The binder covers a mostly helical surface of a transmembrane regulator from Enterobacteriaceae, where a tyrosine and an alanine lie among charged and polar side chains, bordered by a strand and loops.

Target sequence: MSQNNYLIDKRVILDCERMTLSSAGESITISESERSLLIAFYEGLFKKDDLINYVWGRKGVVVSDASYYKLINQLRGSFDKIGLKAASVVTRPRVGVLLSVSIEPLSNEDQNTALPAVAETELSMVETRHNDTIISPTQGR

Starting minibinder, 66 residues: DNYFFESEEYREEFIAFLREVLEEIDPELMKELVRIVRNAPLGKLRKTSNKIFDFLEVYFEKNFGQ

Structure prediction before any mutation:
């Protein structure tokens, strides 16, 4: 992975190398599977089979559905500990799981210097989202 | 303070999970576990669901080599 830090809900930093979530001077450790699941969400994966493959299947590990749901709830517990809402990890029965809050790369290192000032950030999110270049491209692979 | 793990929303989500993983392969176990979850007080719901996860890990390992 070429990206180490991610910003969740514009306020919690995921450090992939340290496997930590940090906010306002607090820090907690998360598991490798929780880290992988968060990155899978950033990559736009949400379907159960895609999430299971990203977290375990690529490593040749076969897991039960129980392990998958346990991981989802482990992540919710970590969210609760660091001050994110556990309900931000949203399940869709028989479909998958997605975040209802943002996850975005915190930097390329040169952008790591400062998060945008809290004021007036929401408009830039909207501008980025309209994505006049994005058509639903994706699948055709 | 909406404690998600002590909410009716979580209870119903966990019941749906039990149906998804057990209804076809062991419906009698599914019914028993659903009953346990439905009868759990909200304040013990997280602990109850965690115990069920631990049990299911052993169950799937024994029955499917997982």
């Amino acid at each position: 992975m070429s990206q180490n830090n991610y910003l969740i809900d514009k306020r919690v930093i995921l450090d992939c190398e340290r496997m930590t979530l940090s906010s306002a001077g607090e820090s907690i450790t998360i598991s490798e599977s929780e880290r992988s699941l968060l990155i899978a969400f950033y990559e736009g994966l949400f379907k159960k089979d895609d999430l299971i493959n990203y977290v375990w299947g690529r490593k040749g590990v076969v897991v039960s559905d129980a392990s998958y749901y346990k991981l989802i709830n482990q992540l919710r517990g970590s969210f609760d500990k660091i001050g994110l809402k556990a309900a931000s990890v949203v399940t869709r029965p028989r479909v998958g799981v997605l975040l209802s809050v943002s996850i975005e790369p915190l930097s390329n290192e040169d952008q790591n210097t400062a998060l945008p000032a809290v004021a007036e950030t929401e408009l830039s999110m909207v501008e980025t989202r309209h994505n006049d270049t994005i058509i639903s491209p994706t699948q055709g692979r | 303070d909406n404690y998600f793990f002590e909410s009716e929303e979580y209870r119903e989500e966990f019941i749906a999970f039990l149906r998804e993983v057990l209804e076809e392969i062991d419906p009698e176990l599914m019914k028993e576990l659903v009953r346990i979850v439905r009868n759990a007080p909200l304040g013990k719901l997280r602990k109850t669901s965690n115990k069920i996860f631990d049990f299911l890990e052993v169950y799937f390992e024994k029955n499917f080599g997982q």

Every verdict on binding here, like every structure, comes from computation rather than measurement. Each round mutates the parent, meaning the best design so far. Mutated residues always belong to the binder, and the partners they contact belong to the target.

Q: Loop residue F5 rests against target N73, R76 and G77. In helix 3, L56 touches A66 and E57 forms a salt bridge with K70. Is there any binding benefit from F5N, L56Y and E57W?

A: None; they are a large predicted liability, and the parent stays. The variant cannot be placed reliably on the target. Losing an aromatic contact and a charge pair while adding bulk could all contribute.

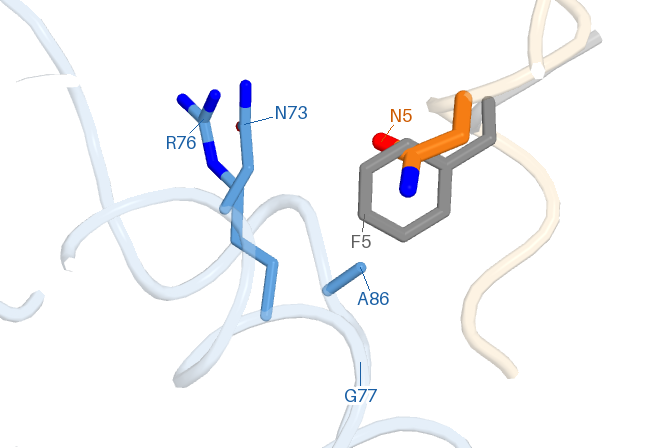
F5N overlaid on the parent's pose, with the old side chain gray, the new one orange and target N73, R76, G77 and A86 blue. Throughout, dashed lines are the polar contacts of just the one model drawn; the description keeps to bonds found in a majority of the models.

Q: E20 in helix 1 pairs with target K48, hydrogen-bonds to Y69 and touches R94. F53 in helix 3 lies against Y69, K70 and N73, and F5 against N73, R76 and G77. Do F5Y, E20R and F53L reduce the binder's hold?

A: Yes, the predicted hold is reduced, so none is kept. The new contacts are uncertain. Arginine would bring positive charge near K48 and R94, a plausible cost that this round does not isolate.

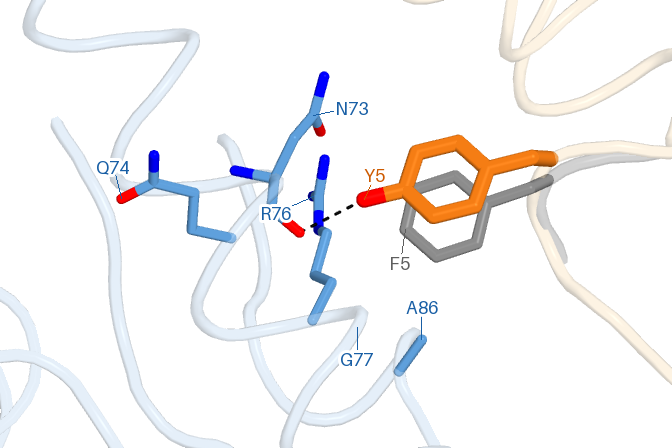
F5Y beside target N73, Q74, R76, G77 and A86.

Q: In helix 1, Y10 grazes target N73 and F17 covers A66 and Y69. F60 in helix 3 meets S64 and A66. If Y10H, F17I and F60S were the only differences, would predicted binding remain the same?

A: Yes, predicted binding is about the same, and the parent stays. H10 still grazes N73, I17 keeps Y69, and S60 only brushes its partners. Binder R46 gains a salt bridge to D80 and binder N50 a hydrogen bond to N73, perhaps offsetting the lost packing.

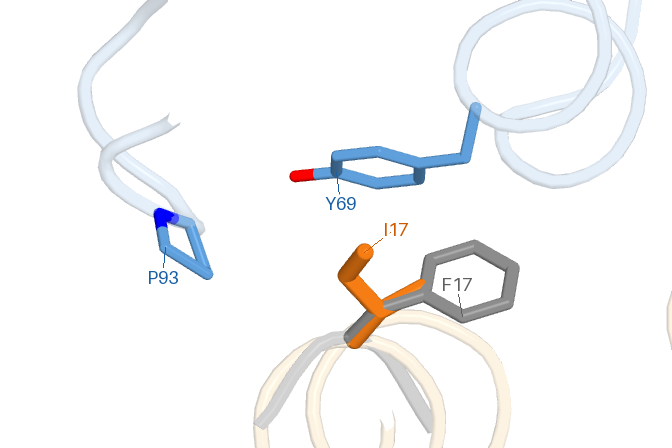
F17I near target Y69 and P93, with the parent overlaid on the new pose.

Q: Loop residue F4 nestles against target R76, A86 and A87. In helix 3, D54 pairs with K70 and L56 touches A66. Would one expect the F4Y, D54A and L56Q variant to bind less well?

A: Yes, far weaker binding is expected, and the variant is dropped. No dependable bound structure emerges. Alanine cannot keep the salt bridge, and the other mutations add polar groups where nonpolar contact may be preferred.

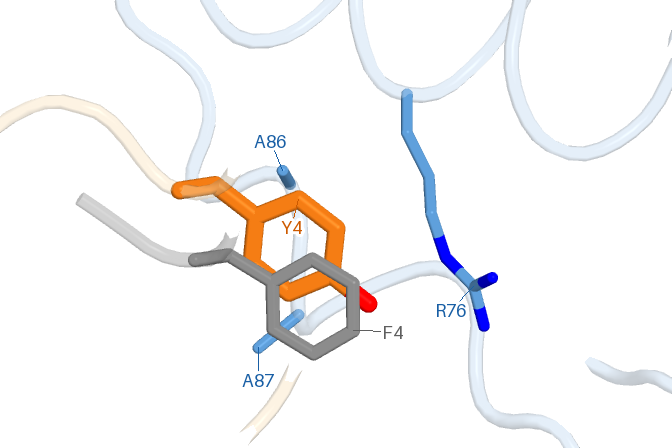
F4Y beside target R76, A86 and A87.

Q: Y10 skims target N73, E20 engages K48, Y69 and R94, and G43 in helix 3 has no lasting partner. Any binding benefit from Y10F, E20D and G43S?

A: None; the set is a predicted liability and is discarded. Y10F removes a hydroxyl, E20D shortens an acid and G43S restricts the backbone, but without a trustworthy placement, contacts cannot explain the loss.

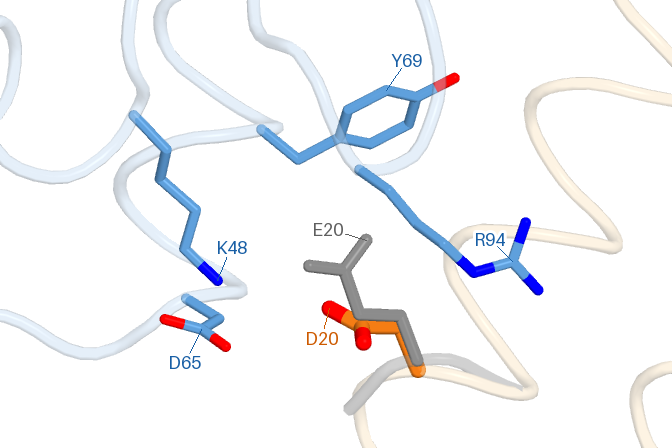
E20D among target K48, D65, Y69 and R94.

Q: The rings of F5, Y10 and F53 all border target N73, with F5 also on R76 and G77, and F53 on Y69 and K70. Do F5N, Y10N and F53V loosen the hold?

A: Yes, the modelled hold is greatly reduced, and the parent stands. Where the variant sits is unclear. Replacing these rings with small or polar side chains probably strips away too much packing surface.

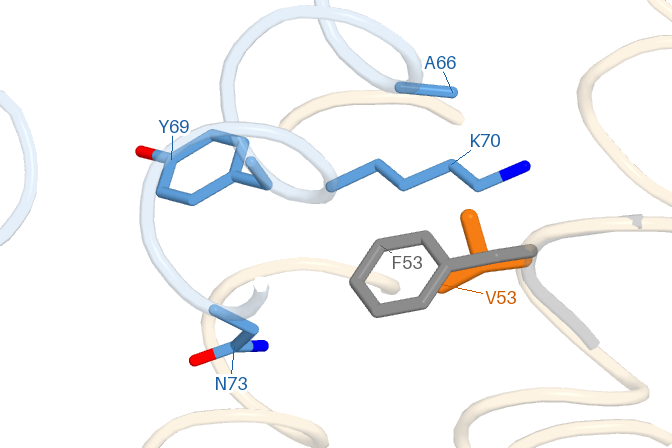
F53V overlaid on the parent's pose, near target A66, Y69, K70 and N73.

Q: F4 lies against target R76, A86 and A87, and D54 pairs with K70. With only F4N and D54Q changed, would computed binding remain the same?

A: No, predicted binding falls sharply, and neither is kept. The modelled complex is too uncertain to read. Neutral amides supply neither a broad nonpolar face nor a negative charge, and either loss could matter.

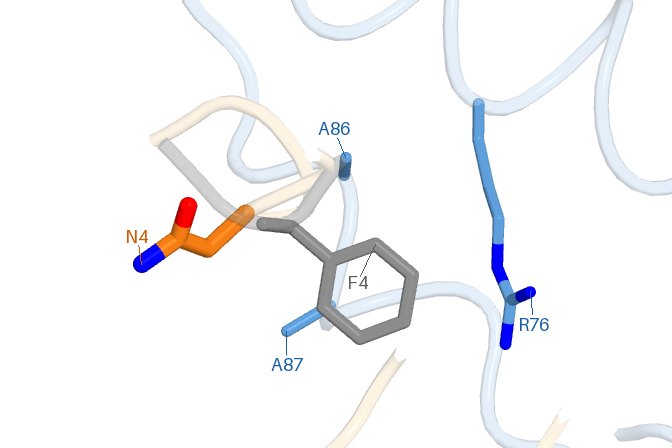
F4N overlaid on the parent's pose, near target R76, A86 and A87.

Q: E13 in helix 1 forms a salt bridge with target R76 and a hydrogen bond with T91. F4 meets R76, A86 and A87, and L56 meets A66. Is the F4D, E13W and L56Y variant expected to bind less well than the parent?

A: Yes, it is predicted to bind much less well, so the parent remains. No reliable arrangement is found. R76 would lose both its acidic partner in the helix and a ring beside it, which may explain part of the drop.

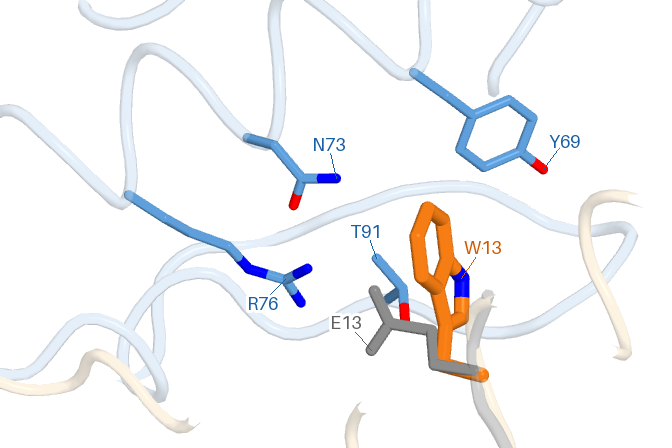
E13W overlaid on the parent's pose, near target Y69, N73, R76 and T91.

Q: L18 in helix 1 makes no consistent target contact, while F53 presses against Y69, K70 and N73. Any binding benefit from L18I and F53L?

A: Yes, a large predicted benefit, and this variant becomes the parent. L53 contacts A66, Y69 and K70, while I18 stays off the interface. Binder E13 and F14 now reach Y69, though binder E20 loses its hydrogen bond there. Leucine may let the helices settle better around that tyrosine, but I18 could contribute indirectly. F53L also appeared in the losing second round, so accompanying mutations matter.

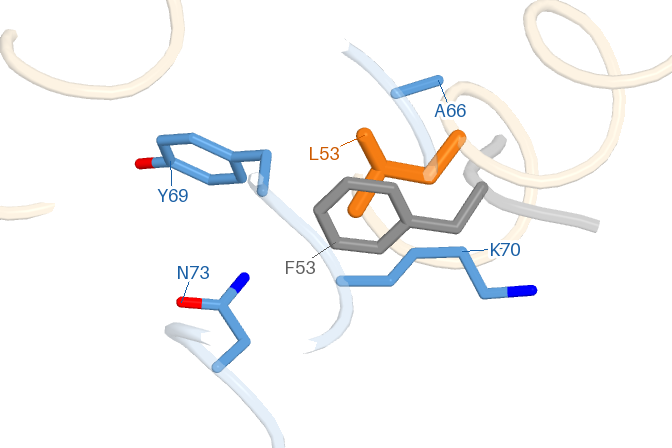
F53L beside target A66, Y69, K70 and N73.

Q: F5 now touches target N73 and R76, and L53 meets A66, Y69 and K70. E57 touches A66, hydrogen-bonds to S67 and pairs with K70. Do F5L, L53F and E57S reduce the hold?

A: Yes, the predicted hold is far weaker, and the set is dropped. Its contacts cannot be assigned with confidence. Restoring phenylalanine may undo the improved fit, and serine cannot replace the charge facing K70.

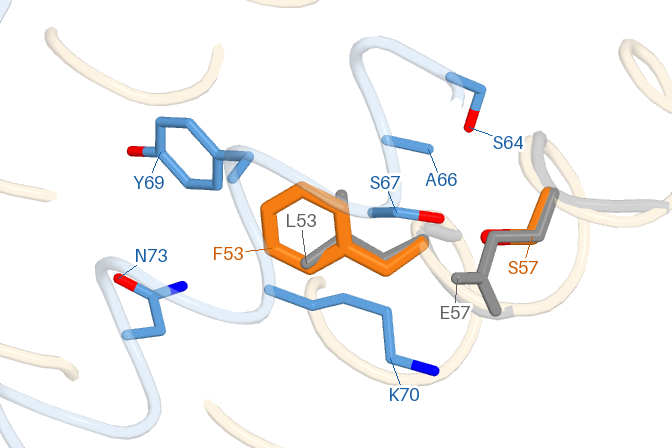
L53F and E57S overlaid on the parent's pose, near target A66, S67, Y69, K70 and N73.

Q: Along helix 1, F17 touches target D65 and Y69, R19 has no regular partner, and E20 pairs with K48 and leans on R94. If F17M, R19E and E20D were the only differences, would modelled binding remain the same?

A: No, predicted binding increases, and all three enter the parent. M17 spans Y69, T91 and P93, and E19 brushes R94. D20 forms salt bridges with K48 and R94 and hydrogen-bonds to Y69, despite the like charge of target D65 nearby. Flexible methionine and a more negative helix plausibly suit this patch, though the credit cannot be divided and E20D earlier belonged to a losing set.

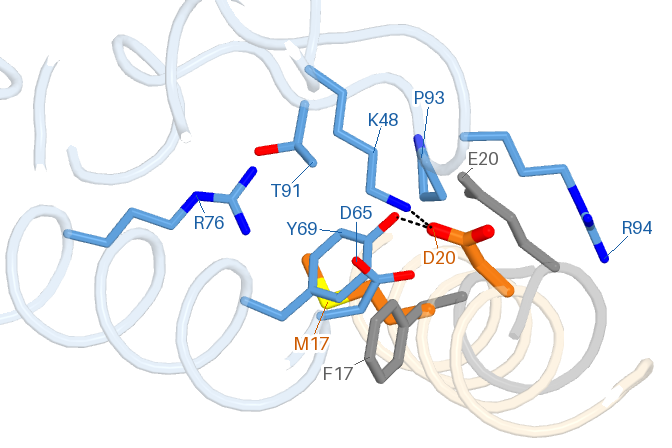
E20D and F17M among target K48, D65, Y69, T91, P93 and R94.

Q: F4 still meets target R76, A86 and A87, while L53 now sits against Y69, K70 and N73. Would one expect the F4Y and L53D variant to bind less well?

A: Yes, far weaker binding is expected, and the parent is retained. The variant finds no convincing position. Burying aspartate is probably costly even near a lysine, although F4Y, again part of a losing set, may share the blame.

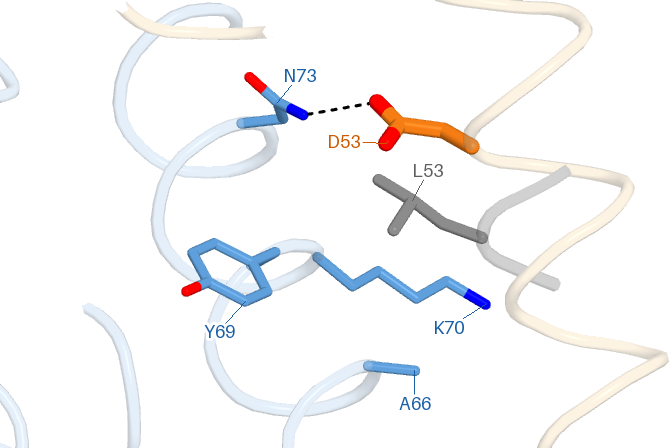
L53D beside target A66, Y69, K70 and N73.

Q: V21 in helix 1 tucks against target D65, A66 and Y69, and F4 against R76, A86 and A87. Any binding benefit from F4Q and V21S?

A: None; the pair is a large predicted liability and is set aside. The bound geometry is unresolved. Both mutations trade nonpolar side chains for polar ones, which likely gain less from leaving water.

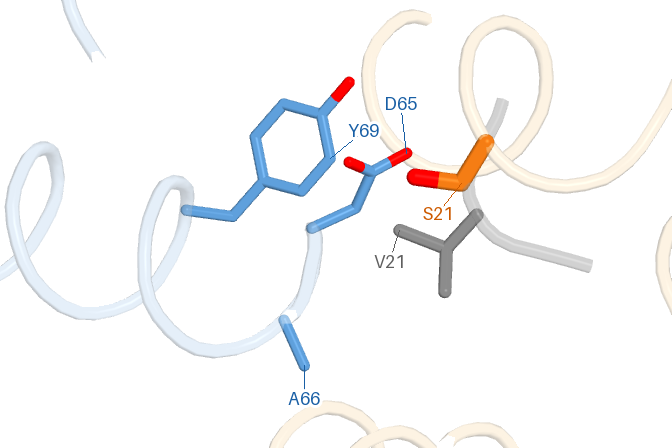
V21S beside target D65, A66 and Y69.

Q: M17 reaches target Y69, T91 and P93, and V21 touches D65, A66 and Y69. Do M17V and V21I loosen the hold?

A: No, the predicted hold is essentially unaffected, and the parent stays. V17 keeps Y69 and P93 but loses T91, while I21 keeps valine's partners. Both sites seem to tolerate modest changes that remain hydrophobic.

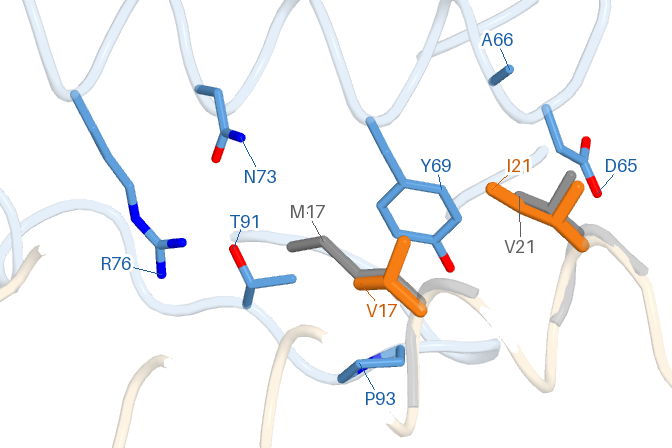
M17V and V21I among target D65, A66, Y69, T91 and P93.

Q: M17 contacts target Y69, T91 and P93, L53 contacts Y69, K70 and N73, and L56 just reaches A66. With M17F, L53V and L56I, would computed binding remain the same?

A: No, predicted binding drops steeply, and none is carried forward. F17 touches only Y69, V53 meets A66, Y69 and K70, and I56 has no lasting partner. Binder D20 loses its hydrogen bond and packing with Y69. The fit around that tyrosine may depend on shape as well as hydrophobicity.

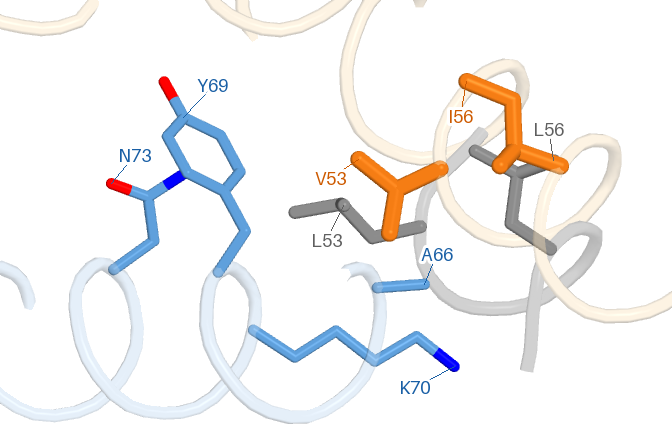
L53V and L56I near target A66, Y69, K70 and N73.

Q: In helix 1, E19 grazes target R94, E23 forms a salt bridge with it, and V21 fits against D65, A66 and Y69. Is the E19D, V21Y and E23D variant expected to bind less well than the parent?

A: Yes, it is predicted to bind far less well, leaving the parent in place. No credible complex is obtained. Tyrosine may be too large where valine and isoleucine fit, and the shorter acids may reach R94 less easily.

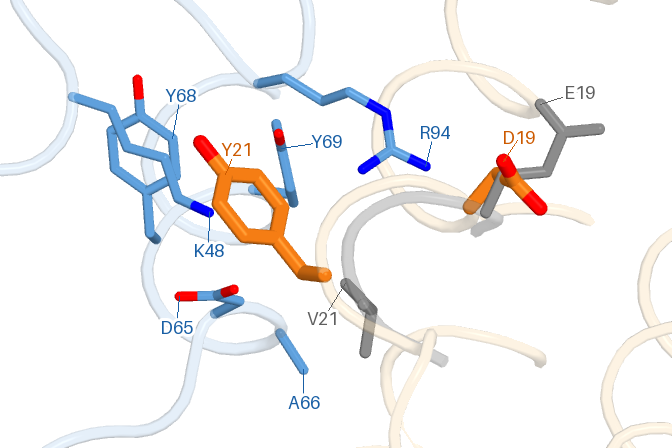
V21Y and E19D overlaid on the parent's pose, near target D65, A66, Y69 and R94.

Q: M17 and L53 flank target Y69, the former also touching T91 and P93, the latter K70 and N73. Any binding benefit from M17Q and L53Q?

A: None; they are a large predicted liability and are not kept. Both glutamines hydrogen-bond to N73, but Q17 now leans only on Y69 and Q53 only on K70. The new bonds apparently fail to repay the lost hydrophobic contact.

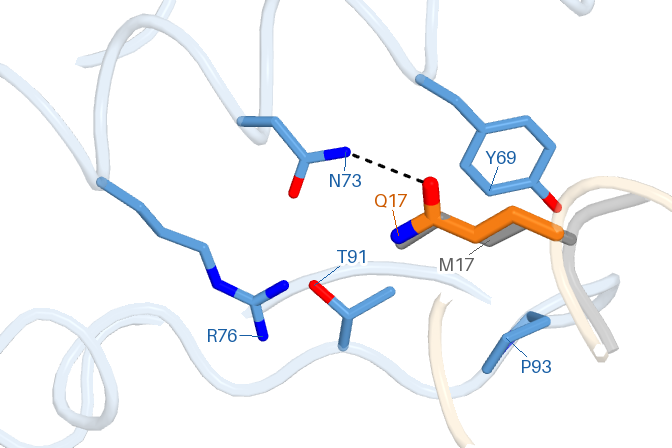
M17Q among target Y69, N73, R76, T91 and P93.

Q: D20 engages target K48, Y69 and R94, E23 pairs with R94, and E57 contacts A66, S67 and K70. Do D20F, E23D and E57D reduce the hold?

A: Yes, the computed hold is greatly reduced, and the parent stays. The new contacts are unknown, but phenylalanine cannot form salt bridges, and the shortened acids may fall short of their partners.

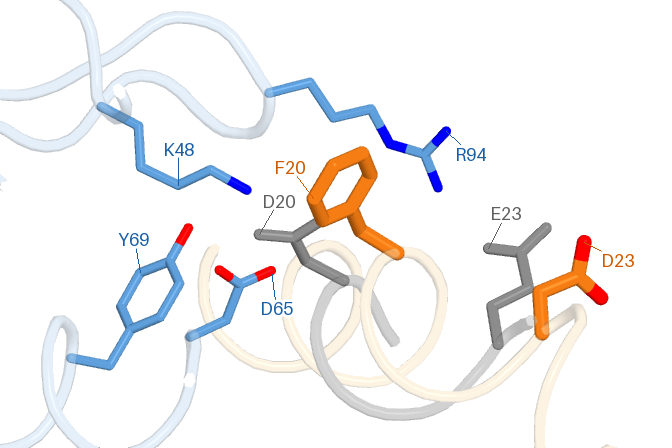
D20F and E23D near target K48, D65, Y69 and R94.

The best design overall comes from round 11. It carries F17M, L18I, R19E, E20D and F53L, has a confidently modelled interface, and is predicted to bind far better than the start.

Final sequence: DNYFFESEEYREEFIAMIEDVLEEIDPELMKELVRIVRNAPLGKLRKTSNKILDFLEVYFEKNFGQ

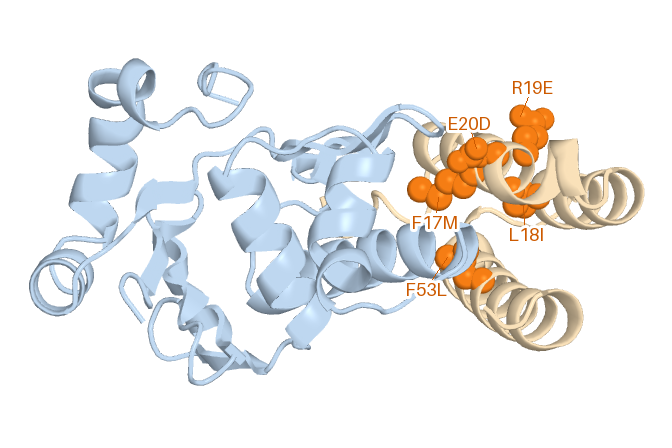
The final complex, with the target pale blue, the binder pale orange and side chains that differ from the start as orange spheres.

The predictions favor a hydrophobic center around target Y69, built from leucine at binder position 53, methionine or valine at 17, and valine or isoleucine at 21. They also favor keeping binder F4 and F5 against target R76 and A86. Because mutations always come in groups here, each preference is an inference.

Around that center, the predictions favor acids facing the target's positive charges: binder E13 at R76, D20 between K48 and R94, E23 at R94, and D54 and E57 at K70. Position 60 appears more forgiving. The changes to avoid are those that accompany predicted losses: polar side chains at 4, 5, 21 or 53, a bulky ring at 21, and removal or reversal of those negative charges.